Designing a minibinder for a monooxygenase loop

How can a small helical protein grip a loop rich in glycine and proline? Glycine has no side chain to hold, and proline has no backbone NH to donate a hydrogen bond. Such a loop, flanked by a helix and a strand, is the site here, on an antibiotic biosynthesis monooxygenase from Sphingomonadales.

Target: MSGAVFIYRWRVAAEHEAAFLDRWREATRDLGTRGGLGSLIGKNAEGDLVAIALWPDAQSREAAFATGGKAEPWPPSERLVTEQLDPLCDMWNLEAWKDLHR

Starting binder, 93 residues: SRRVRAVLEQRIEFFAEEGLLSDEVREVLEAAARDPSEETLDRAGEVLRREIGPKDAEAGQTLEYNIWLQRLWEEAGDDPLMRELVRVLAALQ

Folding the sequences together gives this model.
Amino acid sequence: MSGAVFIYRWRVAAEHEAAFLDRWREATRDLGTRGGLGSLIGKNAEGDLVAIALWPDAQSREAAFATGGKAEPWPPSERLVTEQLDPLCDMWNLEAWKDLHR
Amino acid sequence: SRRVRAVLEQRIEFFAEEGLLSDEVREVLEAAARDPSEETLDRAGEVLRREIGPKDAEAGQTLEYNIWLQRLWEEAGDDPLMRELVRVLAALQ
């Protein structure tokens, strides 16, 4: 099974959440131009922001970060988790998922 | 400028304390401190992203670090070298 999945979790005060999401969208768009396969961000039961990002492999992600441009500072936030998952099974139904957001 | 040099010297001390100050990292940070310019800062950024980047993401993601970078960004105003330095440091987040 190929691919790599990265899980991120941040704690962000409510007053900074909108700015954080704006910055996250900008970063995600930029990473997509450098090999990223997309990402989703949501809020867990504790109110933390959690993102799931897809990459061709961990090496592609490292190259994108190493060759990436300079970035503006993130809004006040704390990253609590960065975790890599190596896929064992992939059973996404992405067409049905995307239809929910049309 | 003096502010750019001061920040770079503080980061050299921080990386030394964290055991992250390789010879290459030291060389590029000291060069940028001696001659702050877009070129020396960009070169330092390339080395930092390679040598420290994802390996130190947790250290660069603390609330205190984020607040500190935001303050530097706001205080930089129109200073192009301070803004460049902050962009270099923010890329480690």
């Amino acid at each position: 099974m190929s691919g790599a999945v990265f899980i991120y979790r941040w704690r962000v005060a409510a007053e900074h959440e909108a700015a954080f999401l704006d910055r996250w969208r900008e970063a995600t768009r930029d990473l997509g131009t450098r090999g990223g396969l997309g990402s989703l961000i949501g809020k867990n039961a504790e109110g933390d922001l959690v993102a799931i990002a897809l990459w061709p492999d961990a090496q592609s992600r490292e190259a994108a970060f190493a060759t990436g441009g300079k970035a503006e500072p993130w809004p006040p936030s704390e990253r609590l988790v960065t975790e890599q998952l190596d896929p064992l099974c992939d059973m996404w139904n992405l067409e049905a998922w995307k239809d929910l957001h049309r | 400028s003096r502010r750019v040099r001061a920040v770079l010297e503080q980061r050299i001390e921080f990386f030394a304390e964290e055991g992250l100050l390789s010879d290459e990292v030291r060389e590029v940070l000291e060069a940028a401190a001696r001659d702050p310019s877009e070129e020396t800062l960009d070169r330092a950024g390339e080395v930092l992203r390679r040598e420290i980047g994802p390996k130190d993401a947790e250290a660069g993601q603390t609330l205190e670090y984020n607040i500190w970078l935001q303050r530097l960004w706001e205080e930089a105003g129109d200073d192009p070298l301070m803004r460049e330095l902050v962009r270099v440091l923010a890329a480690l987040q």

All structures and binding outcomes here are computed, and none is measured. Every substitution is in the binder, and each variant is made from and compared with the current lead, the best design so far.

1. Is binding lost with lysine in place of Gln61 and glutamate in place of Ala90? Prediction: yes, it declines. Binder Gln61 pairs backbone to backbone with target Arg79, and binder Ala90 rests against target Pro73, but the variant has no reliable placement. Lysine may repel the arginine, or glutamate may crowd the proline. The starting design remains the lead.

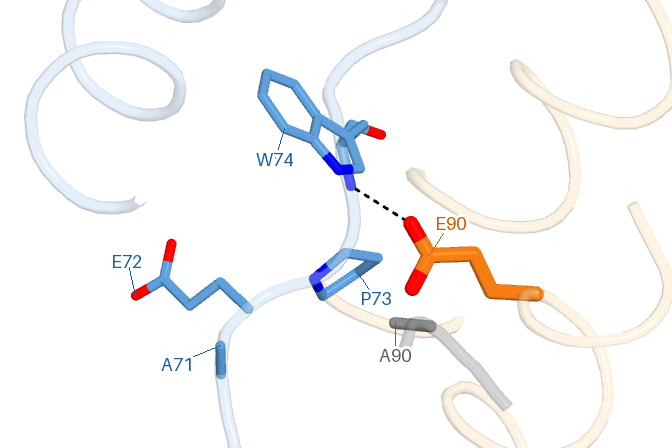
Glutamate in place of Ala90 near target Pro73 and Trp74, with the old side chain gray, the new one orange and target residues blue. Throughout, dashed lines are the polar contacts of just the one model drawn; a bond that most other predictions lack is treated as absent in the text.

2. With tryptophan in place of Gly53 and serine in place of Asn66, does the binder hold less or more avidly? Prediction: far more avidly. Where glycine makes no steady contact, the indole in helix 3 lies against target Arg61 and Phe65. Asparagine hydrogen-bonds only to target Ser77, whereas serine bonds to the backbone of target Trp74, Pro75 and Ser77 and touches Pro76. Binder Gln70 also gains a bond to target Pro73's backbone. Added burial and a closer fit may both help. This becomes the lead.

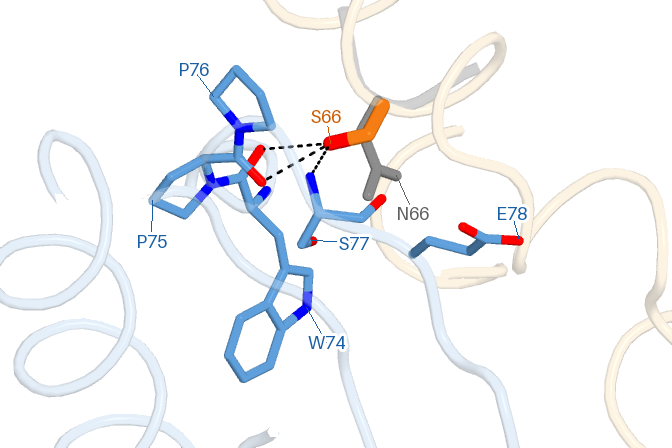
Serine in place of Asn66, beside target Trp74 through Glu78.

3. Does glutamate in place of Leu69 impair binding? Prediction: yes, severely. Leucine, in helix 4, covers the ring of target Pro73; with glutamate, no dependable complex emerges. A carboxylate probably pays heavily to shed water against a nonpolar ring. The lead stands.

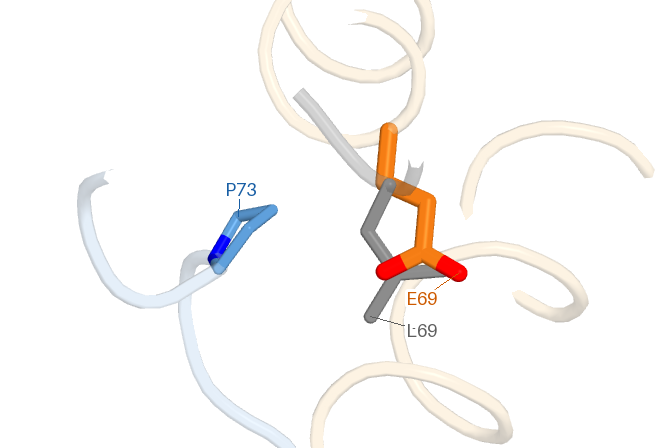
Glutamate in place of Leu69, with target Pro73.

4. Is binding lost with asparagine in place of Gln61 and alanine in place of Val88? Prediction: yes, it falls sharply. Asparagine keeps the backbone pairing with target Arg79 and bonds to target Ser77's backbone, but lacks glutamine's packing against Arg79. Neither valine nor alanine steadily touches the target. Elsewhere, binder Gln93 gains a bond to target Arg79, while binder Arg49 lets go of target Ala66. These mixed changes do not single out a cause, and neither substitution is kept.

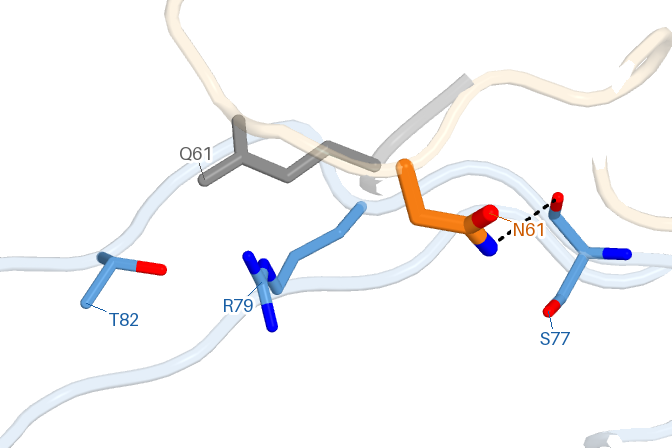
Asparagine in place of Gln61, near target Ser77, Arg79 and Thr82.

5. Does phenylalanine in place of Leu69, with lysine in place of Arg87, make binding less or more avid? Prediction: much less avid. In the lead, leucine meets target Pro73 and arginine lies along target Lys70 and Ala71. The variant cannot be placed with confidence. Lysine preserves the charge, so the rigid aromatic ring is the likelier, though unproven, cause. The lead is unchanged.

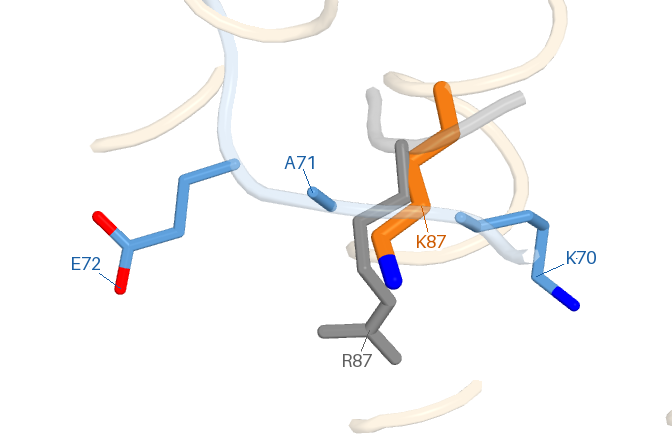
Lysine in place of Arg87, overlaid on the lead's pose near target Lys70, Ala71 and Glu72.

6. Do serine in place of Trp53 and alanine in place of Ser66 impair binding? Prediction: yes, greatly, leaving the binding mode uncertain. One substitution removes the indole that covers target Arg61 and Phe65, and the other removes the hydroxyl suited to the target loop's backbone. Either loss could be responsible. Tryptophan and serine stay.

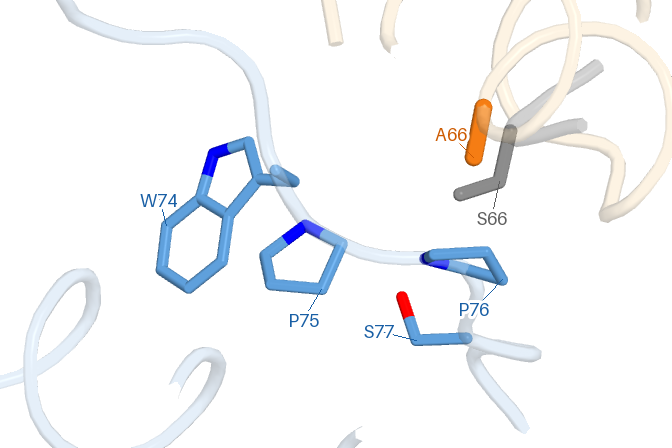
Alanine in place of Ser66, beside target Trp74 through Ser77.

7. Is binding lost with leucine in place of Gly60 and lysine in place of Arg87? Prediction: no, it improves. Binder position 60, in a loop, has no steady target contact before or after. Lysine lies along target Lys70 and Ala71 as arginine does, and binder Ser66 loses its bond to target Trp74. The contacts do not explain the gain, though leucine might stiffen the binder's loop. Both substitutions enter the lead.

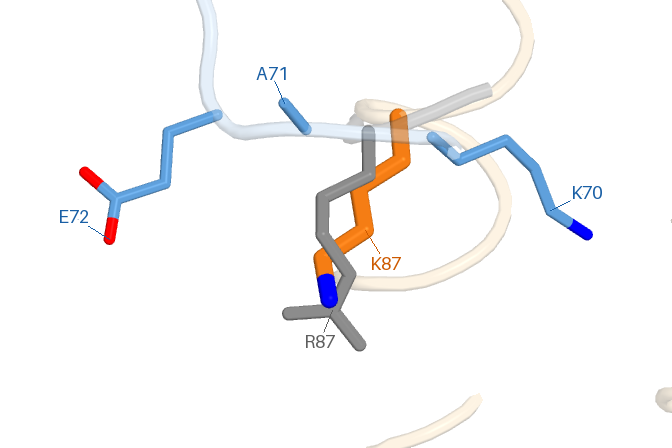
Lysine in place of Arg87, near target Lys70, Ala71 and Glu72.

8. Is a variant with valine in place of Glu84 and methionine in place of Lys87 less or more avid? Prediction: far less avid. In the lead's helix 5, glutamate forms a salt bridge with target Lys70 while lysine packs alongside. The variant removes both charges and finds no convincing pose. Losing the bridge is a plausible cause, but methionine may contribute. The lead stands.

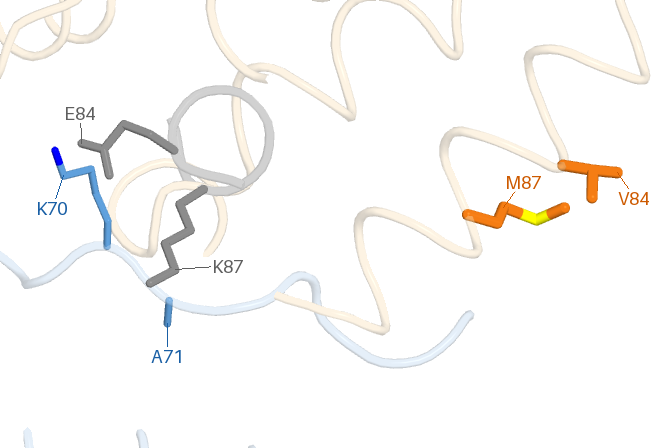
Methionine in place of Lys87 and valine in place of Glu84, overlaid on the lead's pose near target Lys70 and Ala71.

9. Do phenylalanine in place of Leu69 and arginine in place of Lys87 impair binding? Prediction: yes, severely. The lead's contacts with target Pro73, Lys70 and Ala71 give way to an unresolved pose. Earlier leads accommodate arginine, and phenylalanine now fares badly alongside either basic residue, suggesting that the space over target Pro73 needs leucine's shape as well as its nonpolar character. Neither change is kept.

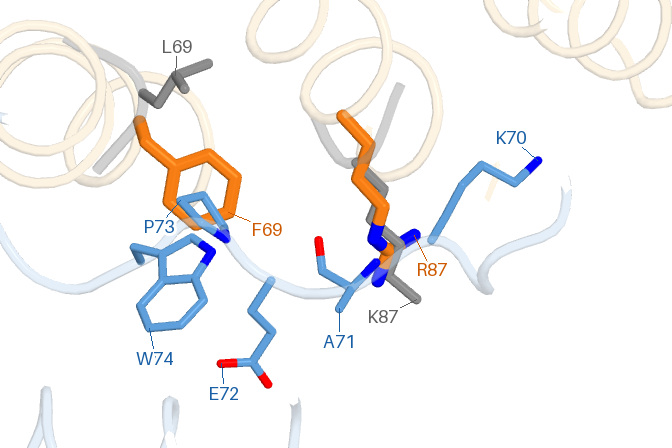
Arginine in place of Lys87 and phenylalanine in place of Leu69, overlaid on the lead's pose near target Lys70 through Trp74.

10. Is binding lost with phenylalanine in place of Val88 and glutamate in place of Ala90? Prediction: yes, it drops steeply, with no trustworthy complex. Valine has no steady target contact in the lead, whereas alanine sits against target Pro73. Both variants carrying this glutamate lose ground, consistent with a tight, nonpolar spot, although neither tests it alone. The lead holds.

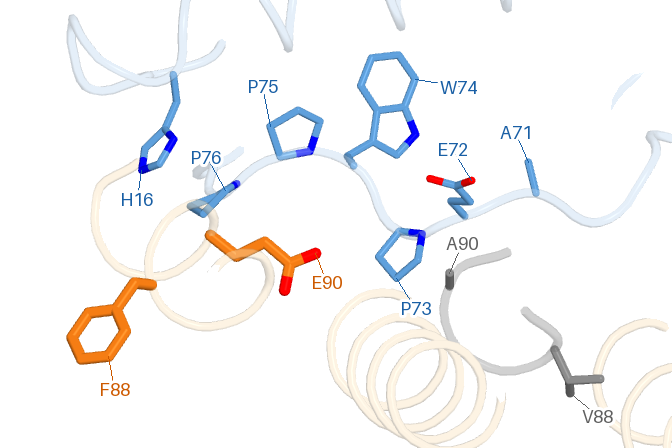
Glutamate in place of Ala90 and phenylalanine in place of Val88, overlaid on the lead's pose near target His16 and Ala71 through Pro76.

11. Does phenylalanine in place of Glu84, with valine in place of Lys87, give less or more avid binding? Prediction: much less avid, with no clear docking position. Phenylalanine cannot replace the salt bridge to target Lys70, and short, branched valine probably cannot match lysine's reach along target Lys70 and Ala71. Both are set aside.

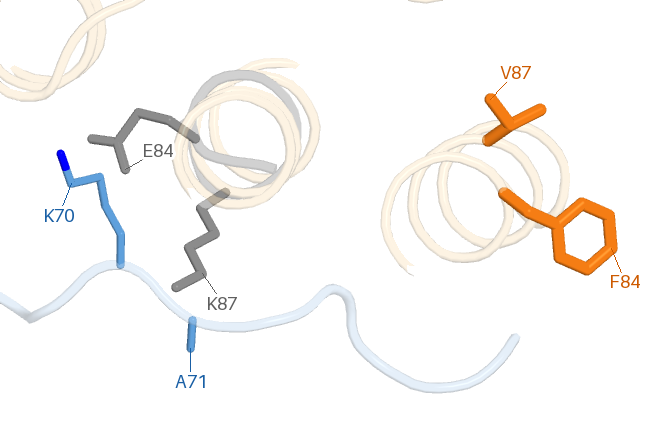
Valine in place of Lys87 and phenylalanine in place of Glu84, overlaid on the lead's pose near target Lys70 and Ala71.

12. Does tryptophan in place of Lys87 impair binding? Prediction: yes, greatly. Lysine's packing against target Lys70 and Ala71 has no reliable counterpart in the variant. This lone substitution shows that the position matters even with binder Glu84 intact. It seems to suit a slender, flexible, basic side chain better than a broad ring. Lysine stays.

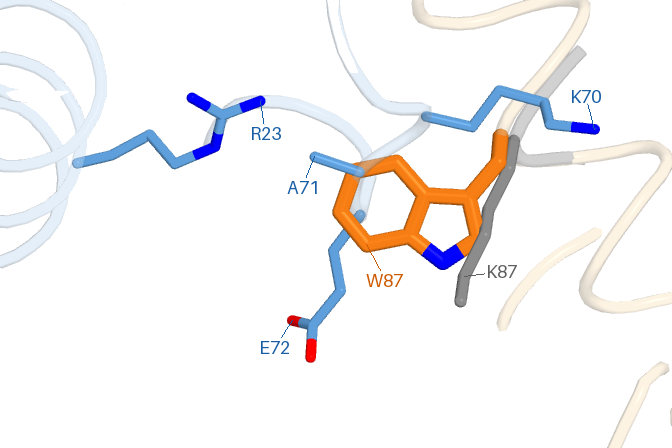
Tryptophan in place of Lys87, overlaid on the lead's pose near target Arg23, Lys70, Ala71 and Glu72.

13. Is binding lost with leucine in place of Ser66? Prediction: yes, it declines sharply, and the pose becomes uncertain. Serine bonds to the backbone of target Pro75 and Ser77 while touching Pro76. Leucine's side chain offers no hydrogen bond and takes more room, so it probably pushes away the loop it would need to cover. Serine stays.

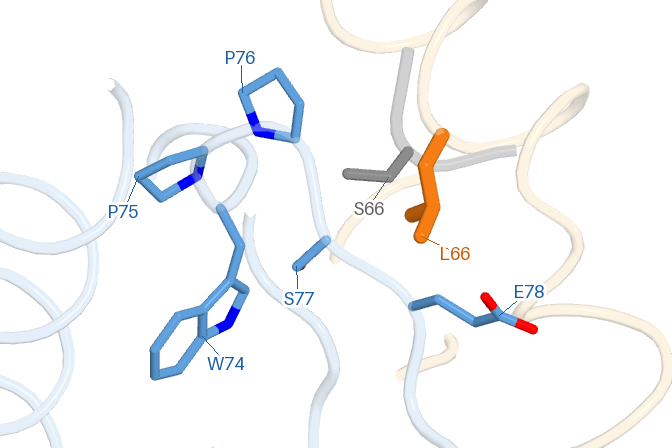
Leucine in place of Ser66, overlaid on the lead's pose near target Trp74 through Glu78.

14. With proline in place of Leu63 and arginine in place of Lys87, is binding less or more avid? Prediction: far less avid. Leucine contacts target Pro76 and Ser77, whereas proline meets Ser77 and Glu78. Arginine keeps target Lys70 but loses Ala71. Binder Arg49 gains contacts with target Thr67 and Gly68, but binder Ser66 loses its hydrogen bonds and binder Asp42 its salt bridge to target Lys70. Proline, early in helix 4, may shift the whole interface. The lead stands.

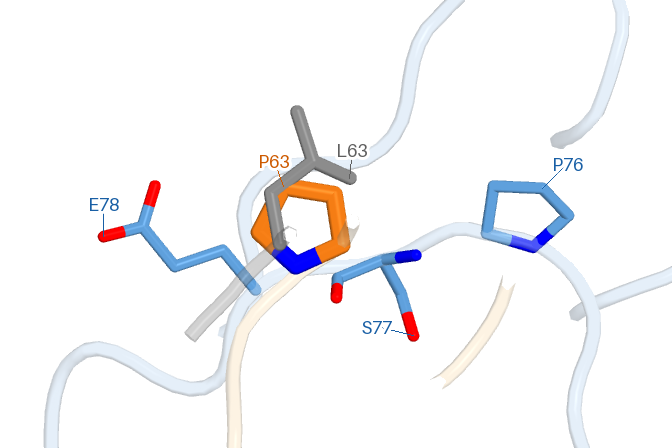
Proline in place of Leu63, near target Pro76, Ser77 and Glu78.

15. Does asparagine in place of Gln61, on its own, impair binding? Prediction: no, it improves binding. Asparagine retains glutamine's backbone pairing and packing with target Arg79 and adds a hydrogen bond to it, perhaps because the shorter amide is better positioned. The decline in variant 4 may therefore reflect the accompanying alanine, or the different residues then at binder positions 60 and 87. This becomes the lead.

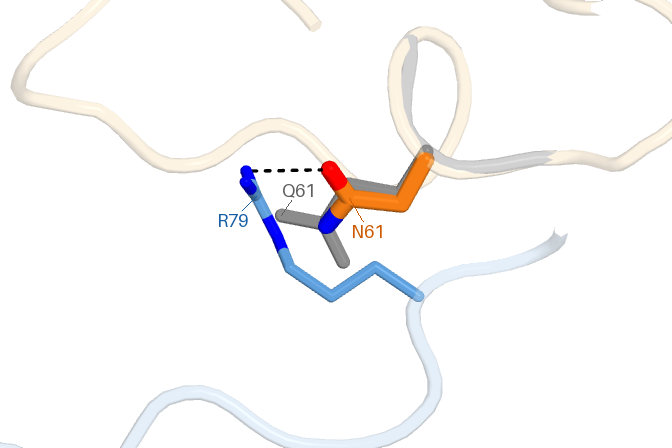
Asparagine in place of Gln61, with target Arg79.

16. Is binding lost with valine in place of Gln70 and arginine in place of Trp73? Prediction: yes, it falls steeply, with no credible pose. In the lead's helix 4, glutamine bonds to the backbone of target Pro73 and Trp74 and touches Pro76, while tryptophan covers target Glu72 and Pro73. Valine cannot supply those bonds, and any attraction between arginine and target Glu72 apparently fails to compensate. Neither is kept.

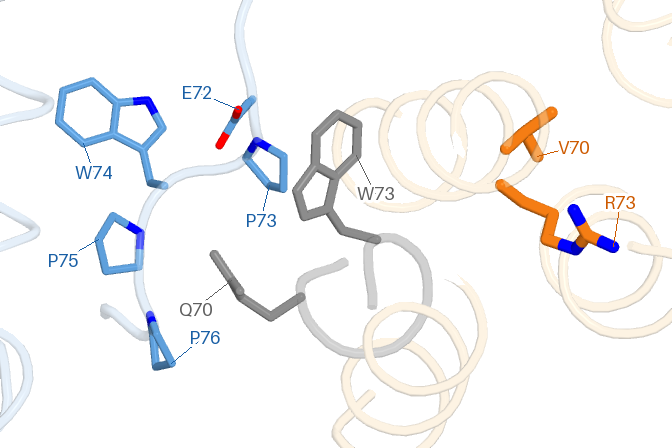
Valine in place of Gln70 and arginine in place of Trp73, overlaid on the lead's pose near target Glu72 through Pro76.

17. Is a variant with glutamine in place of Arg49 and isoleucine in place of Val88 less or more avid? Prediction: less avid. Arginine packs against target Ala66 and Gly68 and bonds to their backbone; glutamine makes no steady contact. Isoleucine reaches target Lys70, which the lead's valine does not, but this probably cannot repay the lost bonds. The lead stands.

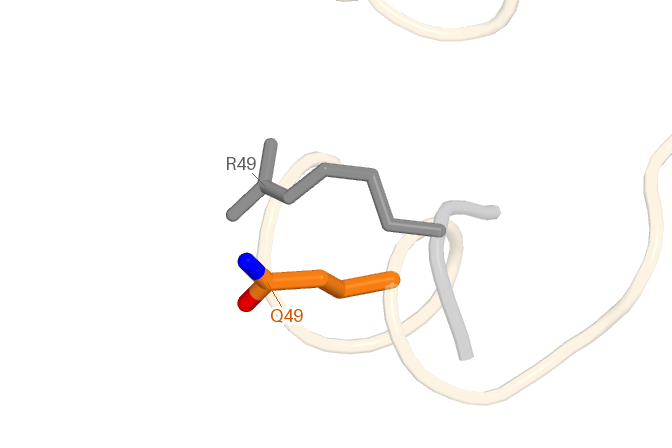
Glutamine in place of Arg49, with the old binder overlaid on the new pose and no target residue close enough to draw.

The best design overall is variant 15, predicted to bind far better than the start, with a confidently modelled interface. It carries the new residues Trp53, Leu60, Asn61, Ser66 and Lys87.

Final binder: SRRVRAVLEQRIEFFAEEGLLSDEVREVLEAAARDPSEETLDRAGEVLRREIWPKDAEALNTLEYSIWLQRLWEEAGDDPLMRELVKVLAALQ

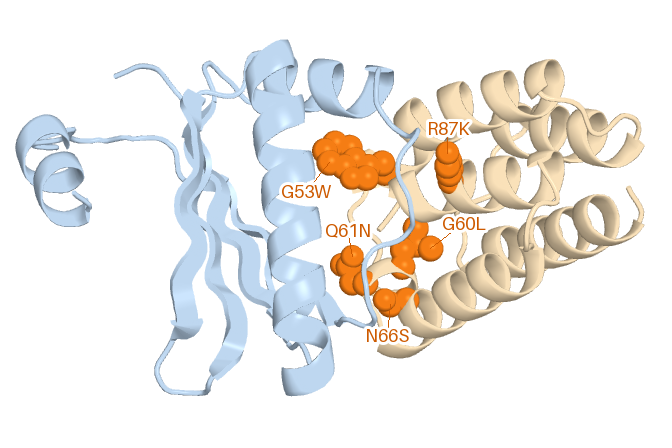
The final complex, with the target pale blue, the binder pale orange and side chains that differ from the start as orange spheres.

What does this target want? The predictions favor nonpolar cover for its prolines: binder Leu69, Trp73, Val86 and Ala90 around target Pro73, and binder Leu63 and Ile67 against target Pro76. They favor well-placed hydrogen-bond donors for its backbone, from the binder's small Ser66 to its longer Gln70 and Arg49. At the flanks, binder Trp53 covers target Arg61, Glu62 and Phe65, while binder Asn61 and Asp56 hold target Arg79 by hydrogen bonds and a salt bridge. Target Lys70 pairs with the binder's acidic Asp42 and Glu84, with slender Lys87 alongside.

The predictions most directly disfavor glutamate at binder position 69, leucine at 66 and tryptophan at 87. With less certainty, because the substitutions come in pairs, they also argue against phenylalanine at 69, glutamate at 90, proline at 63, and giving up Arg49 or Glu84.